# Mutations in a nanobody modeled against human HMCES

The surface considered here is on human HMCES, a protein that shields abasic sites in single-stranded DNA. It combines a helix and loops near the amino terminus, an acidic, tryptophan-bearing stretch, and a segment near the carboxyl end.

Target sequence: CGRTSCHLPRDVLTRACAYQDRRGQQRLPEWRDPDKYCPSYNKSPQSNSPVLLSRLHFEKDADSSERIIAPMRWGLVPSWFKESDPSKLQFNTTNCRSDTVMEKRSFKVPLGKGRRCVVLADGFYEWQRCQGTNQRQPYFIYFPQIKTEKSGSIGAADSPENWEKVWDNWRLLTMAGIFDCWEPPEGGDVLYSYTIITVDSCKGLSDIHHRMPAILDGEEAVSKWLDFGEVSTQEALKLIHPTENITFHAVSSVVNNSRNNTPECLAPV

Starting nanobody: QGQLVESGGGLVQPGGSLRLSCADAGFTFSDYDMAWYRQAPGKERELVARIYVGGSTKYADFVKGRFTISRDNAKSTLYLQMNSLKPEDTAMYYCAKPYKYSGSTPLDYWGQGTRVTVSA

A model of the two together, with the target as the first chain:
Amino acid sequence: CGRTSCHLPRDVLTRACAYQDRRGQQRLPEWRDPDKYCPSYNKSPQSNSPVLLSRLHFEKDADSSERIIAPMRWGLVPSWFKESDPSKLQFNTTNCRSDTVMEKRSFKVPLGKGRRCVVLADGFYEWQRCQGTNQRQPYFIYFPQIKTEKSGSIGAADSPENWEKVWDNWRLLTMAGIFDCWEPPEGGDVLYSYTIITVDSCKGLSDIHHRMPAILDGEEAVSKWLDFGEVSTQEALKLIHPTENITFHAVSSVVNNSRNNTPECLAPV
Amino acid sequence: QGQLVESGGGLVQPGGSLRLSCADAGFTFSDYDMAWYRQAPGKERELVARIYVGGSTKYADFVKGRFTISRDNAKSTLYLQMNSLKPEDTAMYYCAKPYKYSGSTPLDYWGQGTRVTVSA
């Protein structure tokens, strides 16, 4: 998983993340660093994307079921990294394989500190390799959405009415992530960064790509993954598995260039 | 919740220029794609130009090359520079957020409009 869409304006995104705390009270997540949020139909590694994490990471004695939403850098920078420039990291931390997470120091250490997060997106992109050619077919992959008689056209965003029909009640994709905190040696703000955990693809996606993000399907899974105060690493890892509750459609090659940030990136072809 | 307020319209001779502005009082201007639409009397509202969050632009075929859409996120302001104006460009011009969110009314994401009149 190396490309996502997360395009909702901050206020719309926040409302889409409404949740219930352990007492059953309806809440919205509280933002940290909102100015670092950069909505785009075409997010790539090293960009910032919003993640959910427990309030307990920021406040002593906080209710660990309460959620913070914050933009973090995609591509985990380990706390022990010694160079001044994160782009000099000599190994890829965009994804973390679930089958080796407890063997890789870059992921095992922050996971042991309870640094679990939920990575938010509209959905993600994958490229299907076609046998006999060098061409690759991109797909946009997302949770099944509630269908209505007046369903809008995905990617046809020329009017507010069509946008509303598609996106107003969009179910955001919720992916399991691990984050870490790095202090630059030259000083400055602490860098928060994340990796997306991956698993073998479900049967429904196996013809597109052999790996998929670990998807947290439903509020129980999301709550348990986030709640490092009440849910151990061992119990949390039981949440990491493929899901068949996913849908997709083919998209044009516009998405191939990561600088393209338009609704055409995810429009069906 | 911002209110969009257009300005800069007026009466101009064919071949003239106008610069339209749209101020957004909302806190999240930089998160939105923004657009200009126009509506002549008795006609449907039509897209003139759109600017995406990343800076890419899209123009209707009839205005390509004559108009330039731009934005200033620090001032929460959208612009439309209109050059080589023709009588066919006479219309009420509206700025809009092409997004609608829950609880919004049409007035929450459209401005009141500014009139452009190009007299022969």

All structures and effects on binding were computed, and none was tested experimentally. Numbering is sequential along each chain, without an antibody scheme. Residues belong to the binder unless assigned to the target, and CDR1 to CDR3 are its binding loops. Each mutant was built from and compared with the working design, the best so far.

## Thr28 to Asn and Lys100 to Tyr

Thr28 in CDR1 and Lys100 in CDR3 had no assignable partners, because the starting nanobody could not be placed reliably. The mutant fared equally poorly in the prediction and was dropped. Its placement remained uncertain.

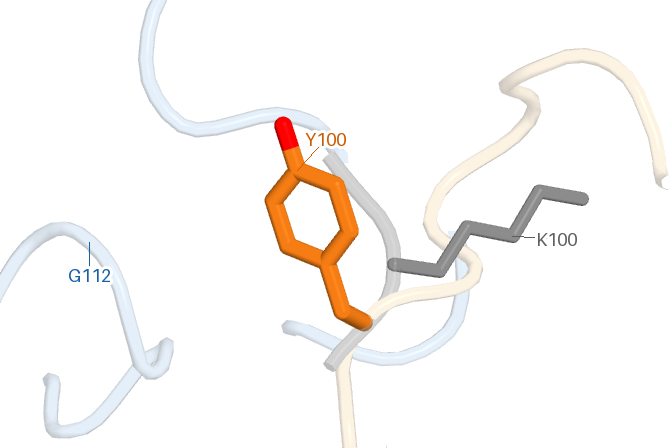
Lys100 to Tyr near target Gly112, with the old binder overlaid on the new pose (old side chain gray, new orange, target blue). Here and below, any dashes link polar atoms that lie close in one sampled model; the description keeps to bonds found in a majority of the models.

## Thr28 to Ile, Val53 to Ile and Lys100 to Arg

Val53 in CDR2, like the other two residues, lacked defined contacts. The calculation found no improvement, so the starting sequence stayed. Two larger hydrophobic side chains and a different cation did not settle the pose.

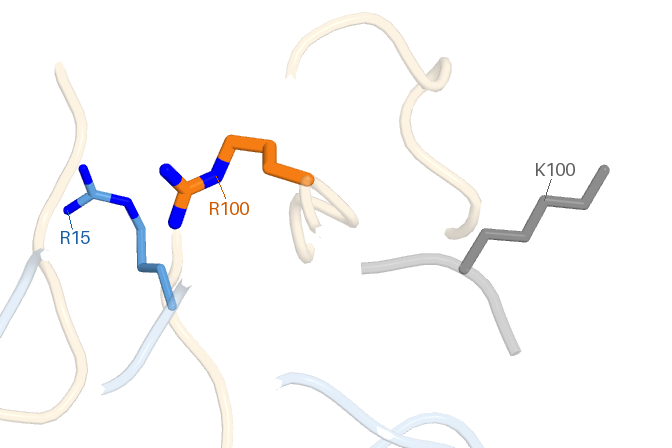
Lys100 to Arg near target Arg15, with the old binder overlaid on the new pose.

## Val53 to Ile and Pro98 to Ala

Neither Val53 nor Pro98, in CDR3, had known partners. Predicted affinity was far higher, and this mutant became the working design.

Ile53 nestled against target His7, Pro39 and Tyr41, whose rings suit a branched hydrocarbon, while Ala98 only grazed target Glu164. Ile53 had not rescued the preceding mutant, so its value probably depended on context, perhaps here a more flexible CDR3.

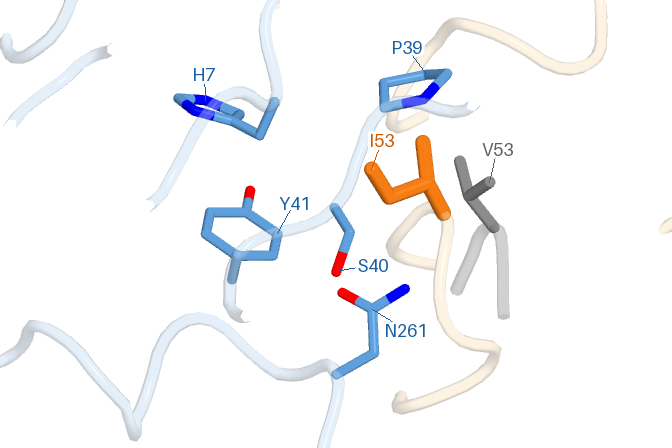
Val53 to Ile with target His7, Pro39 and Tyr41.

## Lys58 to Asn and Lys100 to Arg

Lys58 in CDR2 had hydrogen-bonded to the backbone of target Asp158, and Lys100 had brushed target Asp168. The pair was predicted to be harmless but offered no gain and was not kept.

Asn58 had no stable partner. Arg100 leaned on target Glu164, which lost its salt bridge to binder Arg50, so gains and losses may have canceled.

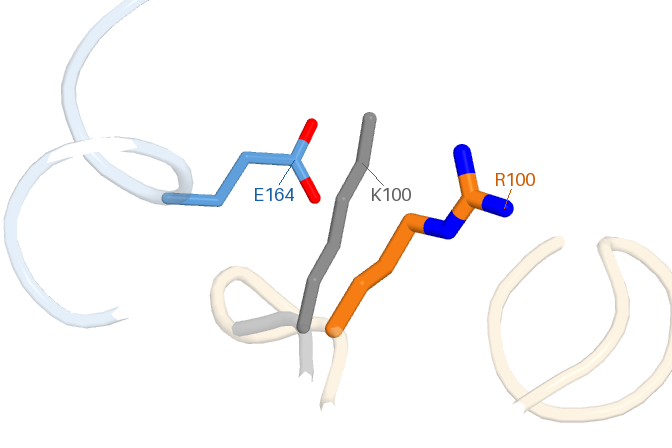
Lys100 to Arg with target Glu164.

## Arg50 to Asn, Ser56 to His, Ala98 to Lys and Ser102 to Arg

In CDR2, Arg50 had engaged target Pro160, Trp163 and Glu164, and Ser56 had skimmed target Thr262 and Pro263. In CDR3, Ala98 had grazed target Glu164, and Ser102 had hydrogen-bonded to target Asp168 and Asn169. Predicted affinity was about the same, and the working design stood.

In a shifted pose, Asn50 lost the arginine's contacts, His56 met target Thr262, and Arg102 kept only a backbone bond to target Asp168. New hydrogen bonds from Lys98 and binder Tyr37 to the backbone of target Asp158 may have compensated.

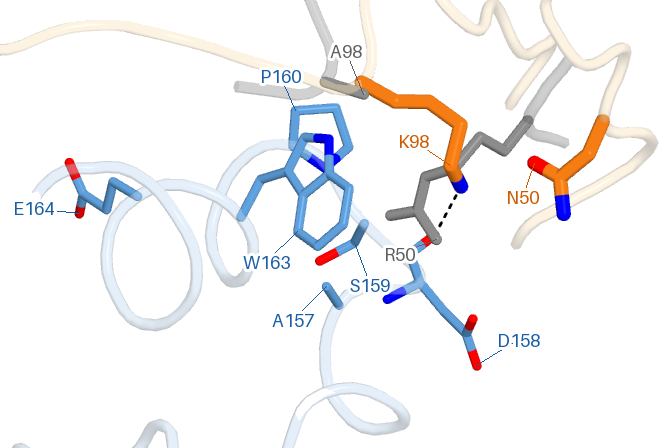
Ala98 to Lys and Arg50 to Asn with target Asp158, Pro160, Trp163 and Glu164.

## Ile53 to Gln, Gly54 to Thr and Ser56 to Gln

Within CDR2, Ile53 had rested on target His7, Pro39 and Tyr41. Gly54 had lightly touched target Asn261, and Ser56 target Thr262 and Pro263. The calculation strongly disfavored this mutant, which was discarded.

Gln53 traded ring packing for a hydrogen bond to the backbone of target His7. Thr54 pressed on target Asn261, Gln56 made only glancing contacts, and binder Asp31 lost its salt bridge to target Arg10. Lost hydrophobic packing is a plausible cause, although it was not isolated.

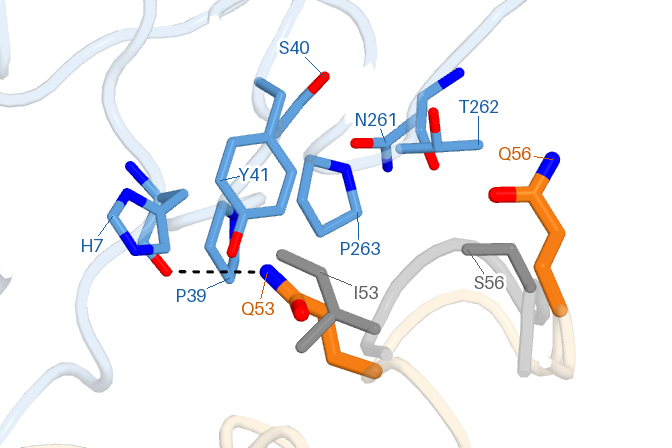
Ile53 to Gln and Ser56 to Gln with target His7, Pro39, Tyr41, Asn261 and Thr262.

## Phe27 to Ser, Thr28 to Ile, Lys58 to Asn, Ala98 to Pro and Lys100 to Arg

Phe27 in CDR1 had no lasting contact, Thr28 had rested on target Arg10, and Lys58 had bonded to target Asp158. Ala98 and Lys100 had grazed target Glu164 and Asp168, respectively. The combination came out ahead in the prediction and was carried forward.

Ile28 spanned target Arg10 and Asp11, and Asn58 met target Pro160. Arg100 took over binder Tyr99's hydrogen bond to target His7 and lay along target Leu8, Pro9 and Val12. Broader coverage there may have helped. Yet only Ser27 and Asn58 distinguished this design from the unplaced second mutant, suggesting that one or both mattered, even though Ser27 had no steady partner.

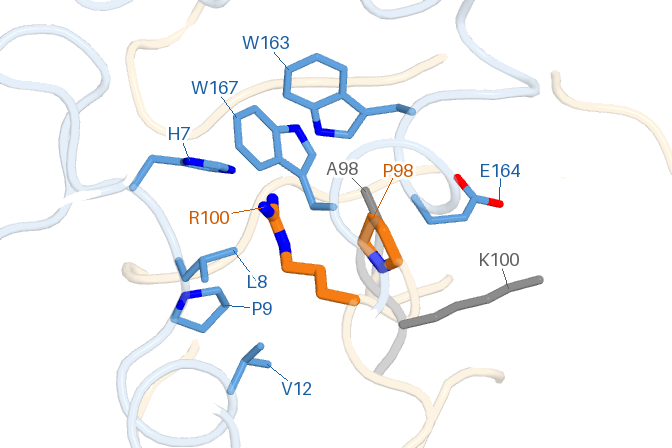
Lys100 to Arg and Ala98 to Pro with target His7, Leu8, Pro9, Val12 and Glu164.

## Ser27 to Phe, Ile28 to Thr and Ser56 to Arg

Ser27 had been free of the target, Ile28 had covered target Arg10 and Asp11, and Ser56 had hydrogen-bonded to target Thr262. These mutations were predicted to be very harmful and were rejected. No reliable placement remained, so contacts could not explain the loss.

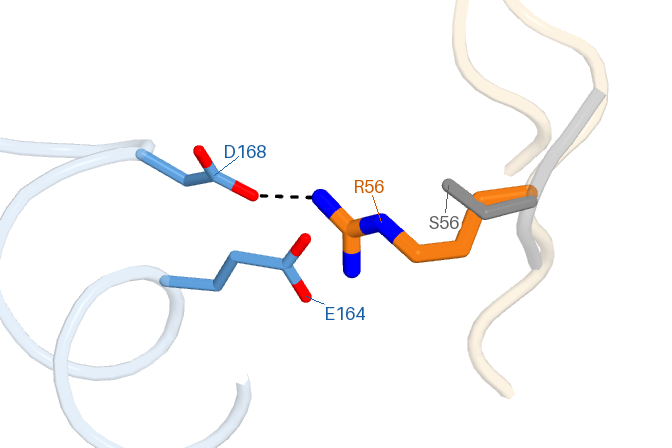
Ser56 to Arg near target Glu164 and Asp168, with the old binder overlaid on the new pose.

## Ser27 to Phe, Ile28 to Thr and Ser30 to Gly

Of these CDR1 residues, only Ile28 had steady partners, target Arg10 and Asp11. Predicted affinity was much lower, leaving the working design unchanged.

Thr28 scarcely reached target Arg10, and binder Arg100 lost target His7 and Pro9. Phe27 and Gly30 made no stable contacts, so any effect of theirs presumably came through loop shape.

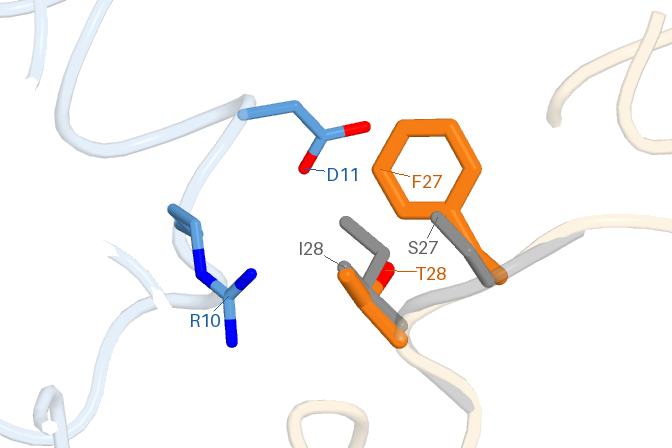
Ile28 to Thr and Ser27 to Phe with target Arg10 and Asp11.

## Ser27 to Phe, Ile28 to Thr and Ala35 to Gly

Ala35, at the end of CDR1, had lacked a partner like Ser27, whereas Ile28 had lain against target Arg10 and Asp11. This mutant probably came out behind in the prediction and was set aside.

Thr28 again only brushed target Arg10, and binder Tyr99 replaced Arg100 at target His7. The smaller, more polar threonine may have covered the helix less well.

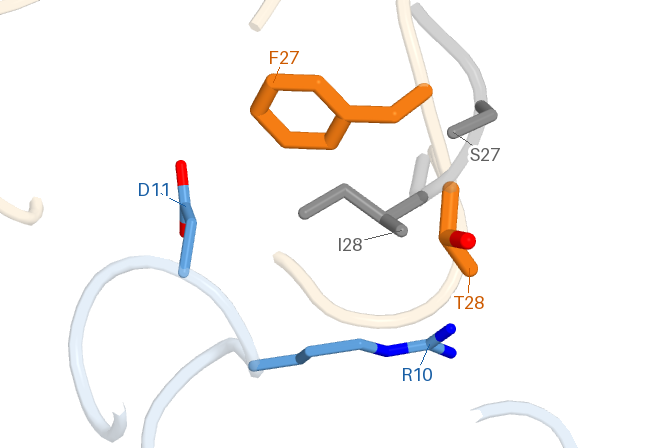
Ile28 to Thr and Ser27 to Phe beside target Arg10 and Asp11.

## Ser27 to Phe, Ile28 to Thr and Tyr52 to Phe

The same two CDR1 reversions accompanied removal of the hydroxyl from Tyr52, a CDR2 residue lying against target Trp163 and Pro263. The set was expected to hurt greatly and was not retained.

Phe52 preserved both contacts, but Thr28 lost target Asp11, and Arg100 again left target His7. The reversions, common to four disfavored mutants, were the likelier cause, though they were never tested alone.

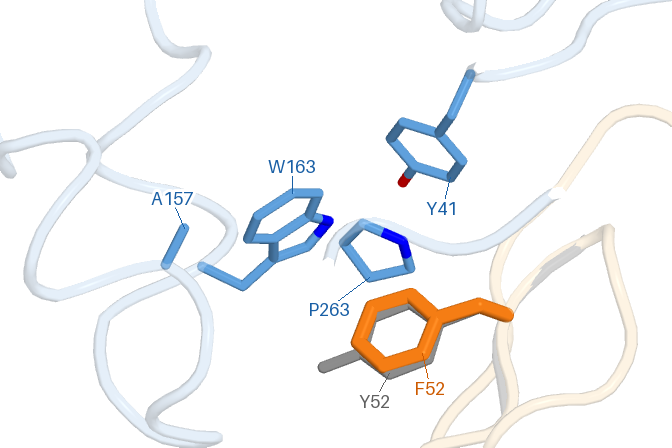
Tyr52 to Phe with target Tyr41, Trp163 and Pro263.

## Arg100 to Trp, Leu107 to Arg and Tyr109 to Arg

In CDR3, Arg100 had contacted target His7, Leu8, Pro9 and Val12, Leu107 had no steady partner, and Tyr109 had hydrogen-bonded to target Glu164. The calculation slightly favored this mutant, making it the working design.

Trp100 rested on target Asp168, while binder Tyr99 regained target His7. Arg109 only grazed target Glu164, and Arg107 made no lasting contact. Added positive charge may have suited this acidic region, with lost contacts at binder Tyr101 and Ser102 perhaps limiting the gain.

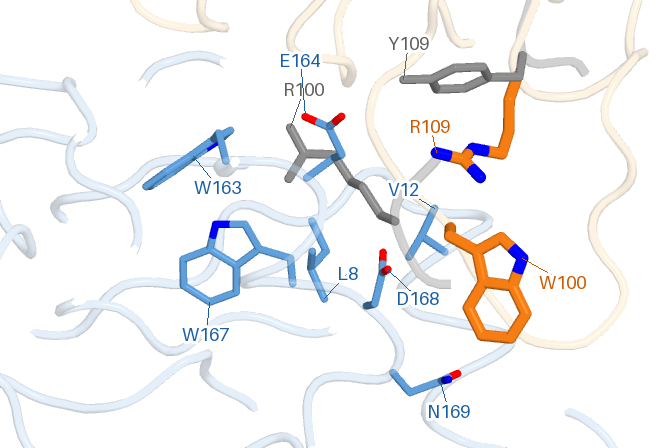
Arg100 to Trp and Tyr109 to Arg with target Glu164, Trp167 and Asp168.

## Asp31 to Glu, Gly54 to Ser and Tyr99 to His

Asp31 in CDR1 had formed a salt bridge with target Arg10, bonded to its backbone and touched target Pro9 and Pro39. Gly54 had skimmed target Asn261, and Tyr99 in CDR3 had engaged target His7, Leu8, Pro9 and Trp167. Predicted affinity was far lower, and the mutant was dropped.

The binder adopted a different pose in which none of the new residues held a contact. Even conservative substitutions may disrupt a fit that depends on side-chain length and ring size.

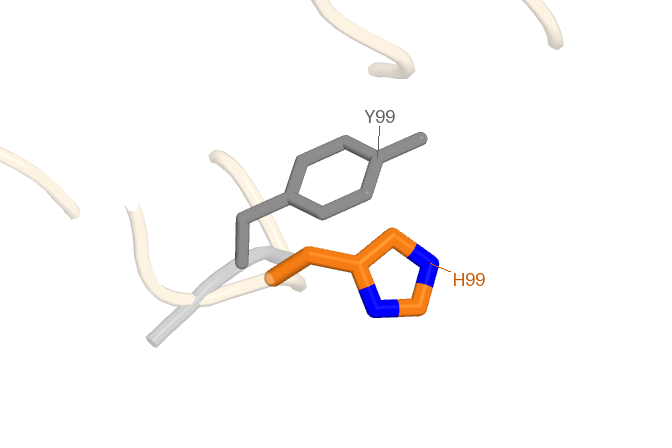
Tyr99 to His, with the old binder overlaid on the new pose.

## Asp31 to Tyr, Tyr32 to Ala and Arg50 to Trp

Asp31 had paired with target Arg10, while neighboring Tyr32 had covered target Pro9 and hydrogen-bonded to target Asp11. Arg50 had contacted target Pro160 and Trp163. The mutant fell far behind in the prediction and was rejected.

It could not be placed with confidence. Removing two charges and an aromatic contact together plausibly undermined the interface.

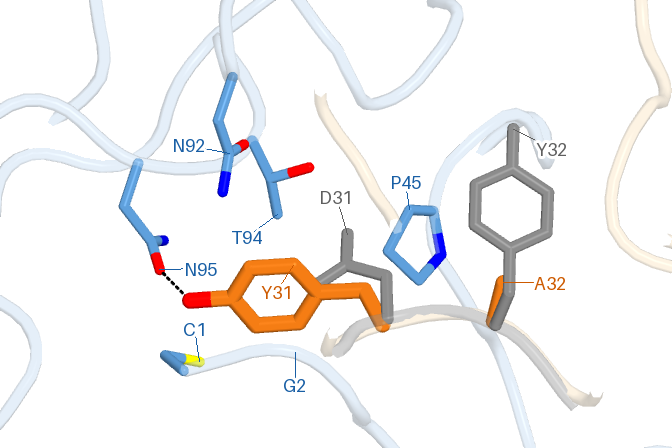
Asp31 to Tyr and Tyr32 to Ala near target Cys1, Gly2, Pro45 and Asn92, with the old binder overlaid on the new pose.

## The resulting design and what the predictions favor

The best design carried Phe27 to Ser, Thr28 to Ile, Val53 to Ile, Lys58 to Asn, Arg100 to Trp, Leu107 to Arg and Tyr109 to Arg. It came out far ahead of the start in the prediction, with moderate confidence in its modeled interface.

Final sequence: QGQLVESGGGLVQPGGSLRLSCADAGSIFSDYDMAWYRQAPGKERELVARIYIGGSTNYADFVKGRFTISRDNAKSTLYLQMNSLKPEDTAMYYCAKPYWYSGSTPRDRWGQGTRVTVSA

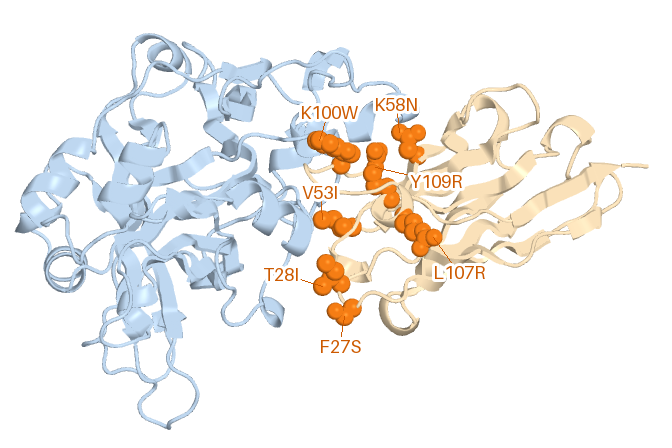
The final complex, with the target pale blue, the binder pale orange and side chains differing from the start as orange spheres.

The predictions favored close coverage of the target's amino-terminal region: a branched hydrophobe at binder position 53 against target His7, Pro39 and Tyr41, a short acid at 31 for target Arg10, and isoleucine at 28 alongside serine at 27. Binder tyrosines 32, 99 and 101 supplied aromatic packing between target His7 and Arg15.

Elsewhere, Arg50 and an aromatic ring at binder position 52 covered target Trp163, Leu47 met target Pro160, and Asp33 and Ser56 hydrogen-bonded to target Tyr41 and Thr262, respectively. Binder position 100 accepted either arginine or tryptophan.

The calculations disfavored combinations that made position 53 polar, restored Phe27 with Thr28, or replaced Asp31 along with Tyr32 or Tyr99. Because every mutant carried several mutations, these preferences at individual positions remain inferences.